# Fitting a minibinder to the surface of a 4,5-dioxygenase

The site on this 4,5-dioxygenase from Pseudomonadota poses a mixed chemical problem. One loop presents arginines and a histidine beside valine and glycine, while nearby helices present aliphatic side chains and further polar groups. A binder has to cover nonpolar surface while compensating any charged or hydrogen-bonding group that it takes out of water.

Target sequence: MIPADPARRSGESPAVESWHAHVYFDAATRDAAWALRERIVATFGAAMQMGRFHERPVGPHPRWSYQVAFKPEEFARIATWLALHHDGLDVFLHPNTGDALTDHRDRAIWIGRSHVLDLAVLGG

Starting binder, 75 residues: MREELERILRRVIYFVYDPDSPVDEEFKREVERFVRAYGLVEPFERYARENGFSGEDLHYGLYMFAALELQRLLR

Modelled complex:
Amino acid sequence: MIPADPARRSGESPAVESWHAHVYFDAATRDAAWALRERIVATFGAAMQMGRFHERPVGPHPRWSYQVAFKPEEFARIATWLALHHDGLDVFLHPNTGDALTDHRDRAIWIGRSHVLDLAVLGG
Amino acid sequence: MREELERILRRVIYFVYDPDSPVDEEFKREVERFVRAYGLVEPFERYARENGFSGEDLHYGLYMFAALELQRLLR
């Protein structure tokens, strides 16, 4: 659903409503990315929502990718598992706080190599 | 109307931000109306071809295109 955009008071930390982890791949790593996707689903099941397998750049992402969405209480378990099992694929994690530009630009966590995002599509 | 364009932009950005959101058919039709009203149908079709948006992903291409055009119109 569209996140609420409540007025933020100066000086308060925003609430983290959820996290996204984006597993990056390309044509050469497609099969490895699919295999990892299946392991994520098998390991976490209903603890996350698995997105579509995008064989093109979508949104701000400069590579092919798929999204794993989860609640903050799952962060330690899912992020730890991804750090140990990403199989050399790069993973972009960001919180969702209602401020998408800041969340992607300033609050990124990378497993593996980092990438330059296409932030023009997120507004400013 | 600038105010209406700003409203559409804020909402389309949420859908661009979460490409796996369920399709909101009413809002999708609203974006389509914007594209038609501003003479942007052919530009959108070219954008979609150049970026590989078709079939199940066409609505996402529509939102991406609309976000870009609305940002231009509002700057």

In the starting design, the binder's first helix lays I13, V16 and Y17 against a target patch made of A100, H104, V121 and L122. Binder loop residues D20, G52 and F53 meet the target's arginine-bearing loop, which runs from G51 to P60. The binder's fourth helix spans both regions, with D57 and Y60 on the loop and M64 and Q71 at target V121 and A120.

All the complexes described here are computer models, and the binding outcomes are predictions drawn from them, not measurements. Each step ranks one variant against the template, meaning the best design so far.

Step 1. If D20S is made, the binder is predicted to bind the target worse. In the template, this loop aspartate rests against target G51 and hydrogen-bonds to the backbone of target R52. Serine is shorter and uncharged, so it may be unable to hold that bond. The variant cannot be placed on the target with confidence, which leaves its contacts unknown, and D20 stays.

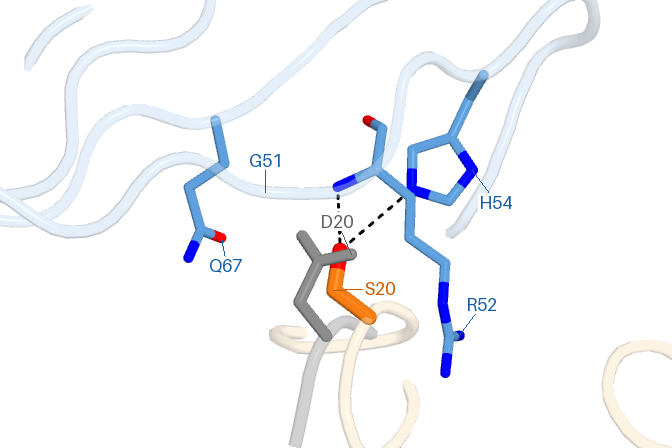
The D20S edit, with the old side chain in gray, the new one in orange, and target G51, R52, H54 and Q67 in blue. Dashes in these pictures mark polar contacts in a single prediction; the text follows the consensus of the predictions, so the two can differ.

Step 2. Y14L is a probable wash for predicted binding. The tyrosine, in the first helix, lies against target P3, whereas leucine finds no lasting partner. Elsewhere, binder D20 gains a hydrogen bond to target H54 and binder D57 loses its salt bridge to target R52, among other exchanges. The contact with P3 appears dispensable, and the template is unchanged.

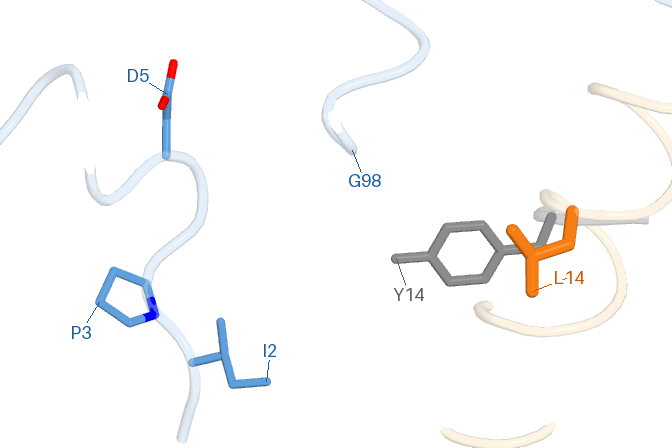
The Y14L edit with target I2, P3, D5 and G98.

Step 3. Predicted affinity for the I13V variant stays about the same. Isoleucine in the first helix sits against target L122, which valine, one carbon smaller, only grazes. Binder V16 and D57 also lose contacts, while D20 gains a hydrogen bond to target H54. Close packing at position 13 seems to count for little, and the edit is not carried forward.

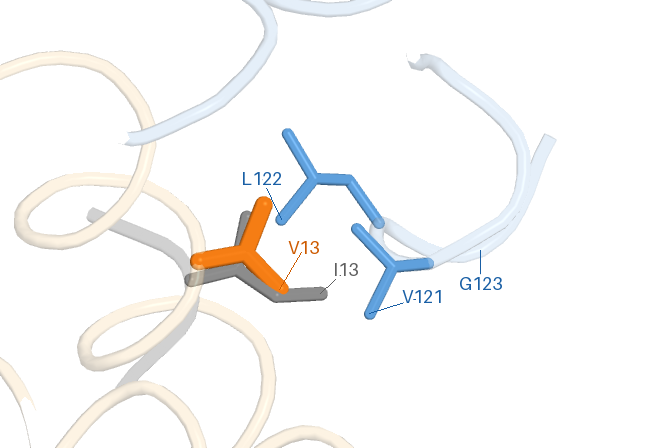
The I13V edit with target V121, L122 and G123.

Step 4. The modeled complex between the target and the N51R variant is far tighter than that of the template. The residue's own contacts do not explain this, since both side chains, in the third helix, merely brush target R56. The differences lie elsewhere: binder D18 now meets target H20 and hydrogen-bonds to Q67, and binder F53 reaches target V58, although binder Y17, D57 and Y60 each lose a contact. The effect may be indirect, through the seating of the binder's loops. The N51R variant becomes the template.

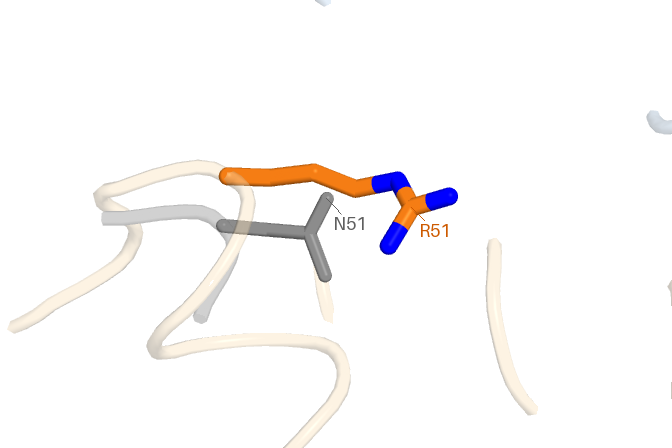
The N51R edit, with no target residue near enough to be drawn.

Step 5. Following D57K, the binder is expected to bind far more weakly. This aspartate in the fourth helix forms salt bridges with target R52 and R56. Lysine reverses the charge, and repulsion from the two arginines is the likely cause, although the model gives no reliable placement in which to check it. The template keeps D57.

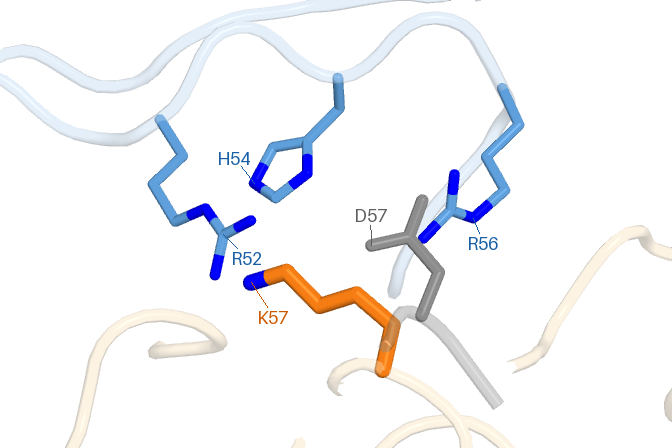
The D57K edit with target R52, H54 and R56.

Step 6. If A67M is made, predicted binding becomes far worse. Alanine in the fourth helix scarcely reaches target V121, while methionine presses against both V121 and L122. The binder shifts on the target, its V16 leaves target V121, and its D18 loses target H20 and Q67, though Y17 and Y60 each regain a contact. The longer side chain probably acts as a wedge between closely approaching surfaces. A67 is retained.

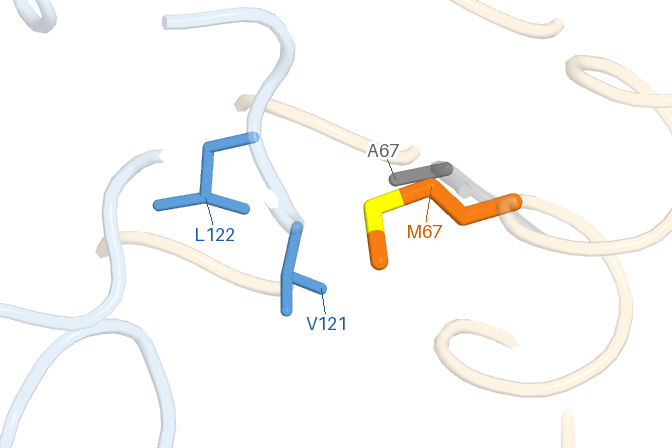
The A67M edit with target V121 and L122.

Step 7. D18Y is a probable improvement in computed binding. The loop aspartate touches target H20 and hydrogen-bonds to Q67. Tyrosine gives up that bond but keeps H20 and extends to target A100 and H104, plausibly because a broad ring suits a surface of two histidines and a methyl group. Its neighbors gain too, with binder V16 reaching target L122 and binder Y17 engaging target L101. The template is now N51R+D18Y.

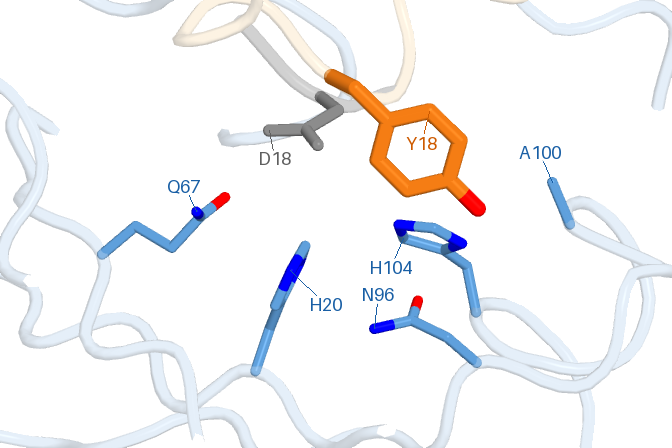
The D18Y edit with target H20, Q67, N96, A100 and H104.

Step 8. Predicted affinity for the M64E variant is essentially unchanged. Methionine in the fourth helix covers target V58 and G59. Glutamate instead hydrogen-bonds to the G59 backbone and lies against target V121. The new bond may roughly repay the cost of drawing a carboxylate partly out of water. The template keeps M64.

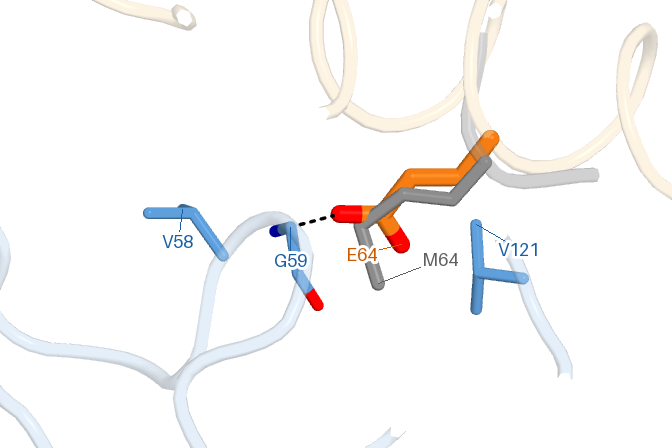
The M64E edit with target V58, G59 and V121.

Step 9. The Y17I variant is predicted to form a looser complex than the template does. This first-helix tyrosine contacts target A100, L101, H104 and L122 and hydrogen-bonds to the L101 backbone. Isoleucine retains only A100 and L122. Nearby, binder V16, P19 and D20 lose their contacts with target L122, V58 and H54, respectively, so the penalty may come from unsettling the surrounding segment. The edit is set aside.

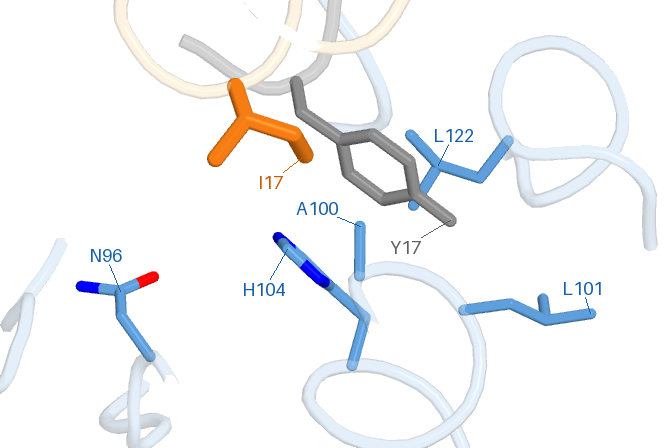
The Y17I edit with target N96, A100, L101, H104 and L122.

Step 10. Following Y17E, the binder binds more weakly in the model. Glutamate keeps the contacts with target A100 and H104, loses L101 and L122, and brings a negative charge close to target D103. That repulsion probably contributes. Despite some gains elsewhere, binder V16 and P19 again part from target L122 and V58. The template is unchanged.

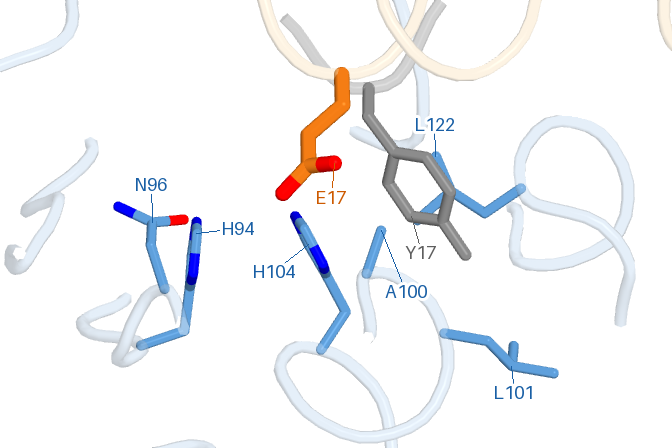
The Y17E edit with target H94, N96, A100, L101, H104 and L122.

Step 11. Y17V comes out as a probable wash in predicted binding. Of the tyrosine's partners, valine keeps only target H104. Binder V16 also loses its packing on target G59, V121 and L122, while binder Y18 gains target N96. The contacts do not explain why valine is tolerated when isoleucine is not, but the result suggests that the ring at position 17 gives little net benefit. The edit is not adopted.

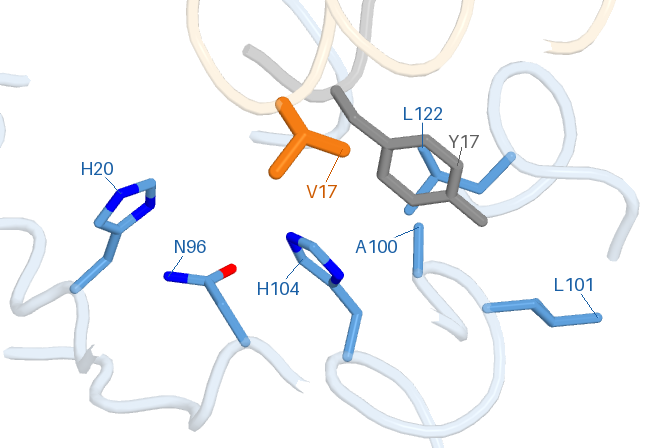
The Y17V edit with target H20, N96, A100, L101, H104 and L122.

Step 12. Predicted affinity for the G52W variant goes down sharply. Both residues hydrogen-bond to target R56 through the backbone, so the indole adds no contact of its own, and binder V16 and M64 lose target V121 and G59, respectively. Glycine can adopt backbone angles that are costly for other residues, and this binder loop may depend on that freedom. G52 stays.

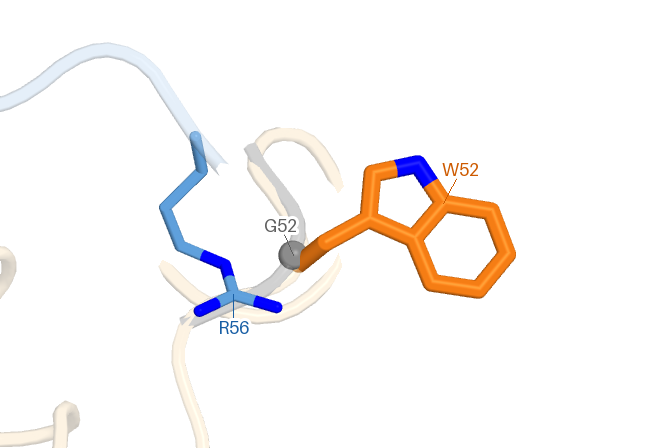
The G52W edit with target R56.

Step 13. The modeled complex with the I13W variant is about as tight as that of the template. Here isoleucine only skims target V121 and L122, whereas tryptophan lies against L122 and hydrogen-bonds to the V121 backbone. These added contacts bring no clear advantage. Position 13 thus tolerates both a smaller and a larger hydrophobic residue, and the template keeps isoleucine.

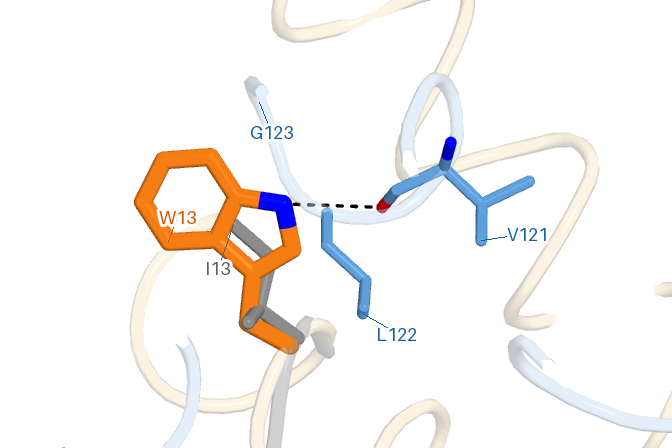
The I13W edit with target V121, L122 and G123.

Step 14. If R51Y is made, the binder is expected to bind worse. Arginine makes only glancing contact with target R56, while the tyrosine residue hydrogen-bonds to it through the backbone. Binder D57, however, trades its salt bridge with R56 for simple packing, and binder F53 loses the contact with target V58 that appeared in step 4. This fits the idea that position 51 acts through its neighbors. R51 is kept.

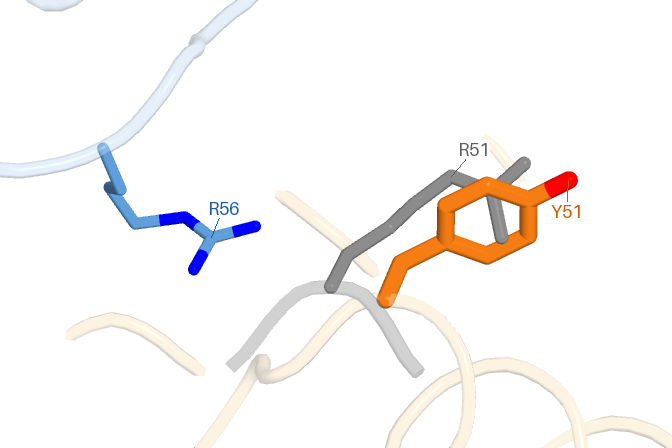
The R51Y edit with target R56.

Step 15. G52Y is a probable impairment of predicted binding. The backbone hydrogen bond to target R56 persists and no other contact changes, so the interface offers no explanation. With tyrosine and tryptophan both ranking below glycine, strain within the binder's loop is a reasonable inference. The template again keeps G52.

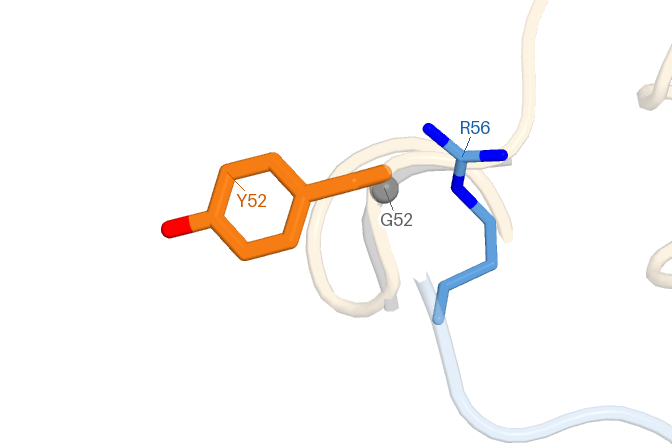
The G52Y edit with target R56.

Step 16. Predicted affinity for the Y14R variant holds roughly level. In the current template the tyrosine has no stable contact with the target, and arginine makes none either. Together with step 2, this suggests that position 14 lies outside the working interface. The edit is not carried forward.

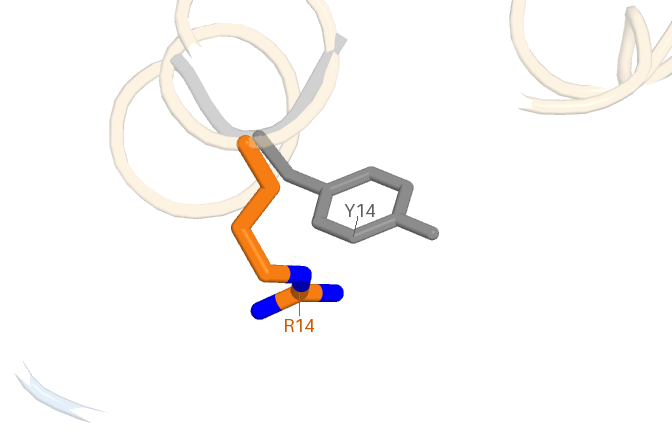
The Y14R edit, with no target residue near enough to be drawn.

Step 17. The computed complex with the A67Y variant is far less tight than that of the template. Where alanine hardly meets target V121, tyrosine lies against V121 and L122 and hydrogen-bonds to the backbone of V121, L122 and G123. Meanwhile binder V16 loses target G59 and V121, and binder M64 exchanges target V58 for V121. As with methionine, a large residue here seems to make its contacts by displacing others. A67 remains.

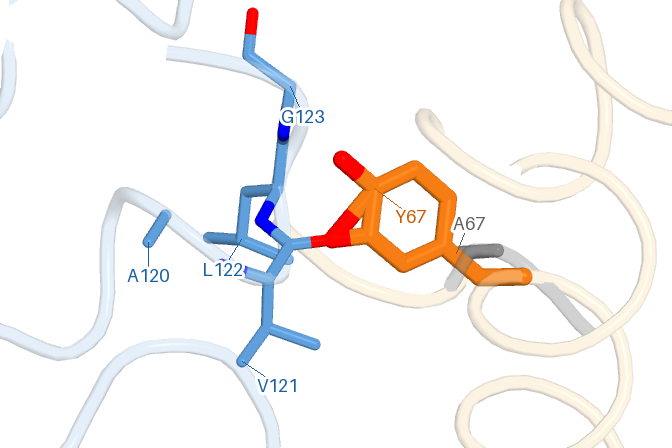
The A67Y edit with target A120, V121, L122 and G123.

Step 18. Following Y17A, the binder is predicted to bind more strongly. Alanine gives up the tyrosine's packing and its hydrogen bond to target L101, and only brushes A100, H104 and L122. Binder M64 gains target V121, and binder Q71 loses a hydrogen bond to target G123. These changes alone do not account for the gain. Unlike isoleucine, glutamate and valine, however, alanine leaves the contacts of binder V16 intact, so a small, helix-favoring residue may let its neighbors settle more easily. The template becomes N51R+D18Y+Y17A.

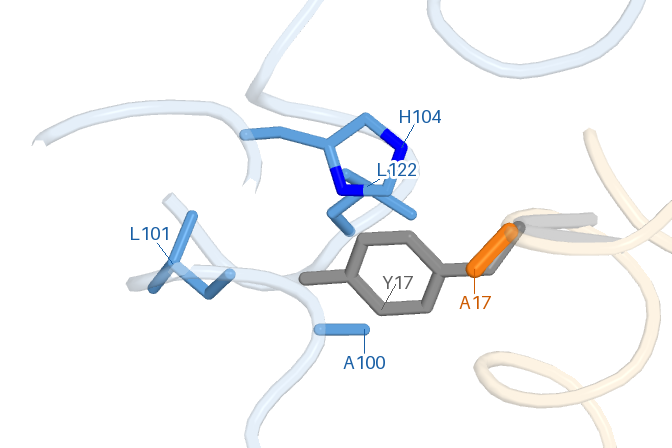
The Y17A edit with target A100, L101, H104 and L122.

Step 19. If V16Y is made, modeled binding gets worse. Valine in the first helix fits against target G59, V121 and L122. Tyrosine keeps these partners, adds P60, and forms hydrogen bonds to G59 and D118. Although the binder also gains contacts elsewhere, its I13 loses target L122 and its M64 loses target G59 and V121. The ring probably crowds a surface that several binder residues share, and V16 is retained.

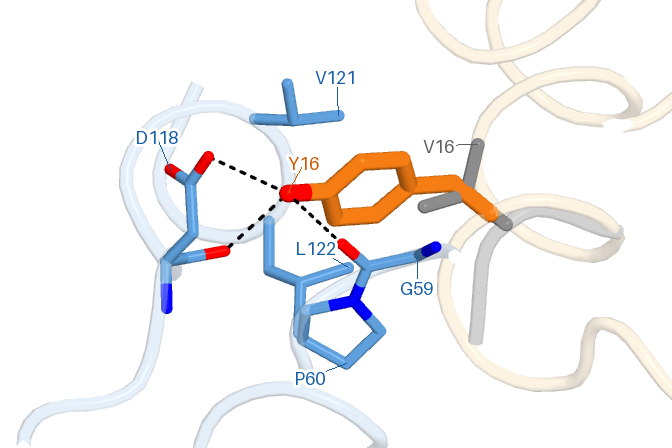
The V16Y edit with target G59, P60, D118, V121 and L122.

The best design of the series is Y17A+D18Y+N51R. Its predicted binding is far better than that of the start, and its interface is modeled with confidence.

Final sequence: MREELERILRRVIYFVAYPDSPVDEEFKREVERFVRAYGLVEPFERYARERGFSGEDLHYGLYMFAALELQRLLR

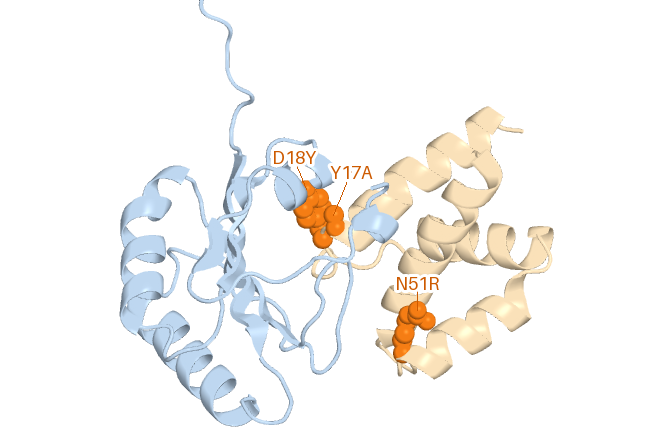
The whole final complex, with the target in pale blue, the binder in pale orange, and the side chains that differ from the start as orange spheres.

Along the target's basic loop, the predictions favor acidic partners supported by packing. Binder D57 pairs with target R56, and binder D20 hydrogen-bonds to target H54 and the R52 backbone. Binder P19, F53 and Y60 gather around target V58, although no edit tests them. Glycine is preferred at binder position 52, and arginine at 51, apparently for indirect reasons.

On the rest of the site, the predictions favor side chains sized to the available room. The binder does best with a compact valine at 16 against target G59, V121 and L122, a tyrosine at 18 against target H20 and A100, and alanines at 17 and 67. Binder M64, L68 and Q71 complete the cover around target A120 and V121, with glutamate tolerated at 64, and positions 13 and 14 accept each replacement tried. The changes to avoid are a positive charge at 57, serine at 20, aromatic residues at 16, 51 or 52, glutamate or isoleucine at 17, and bulk at 67, even where the new side chain makes more contacts of its own.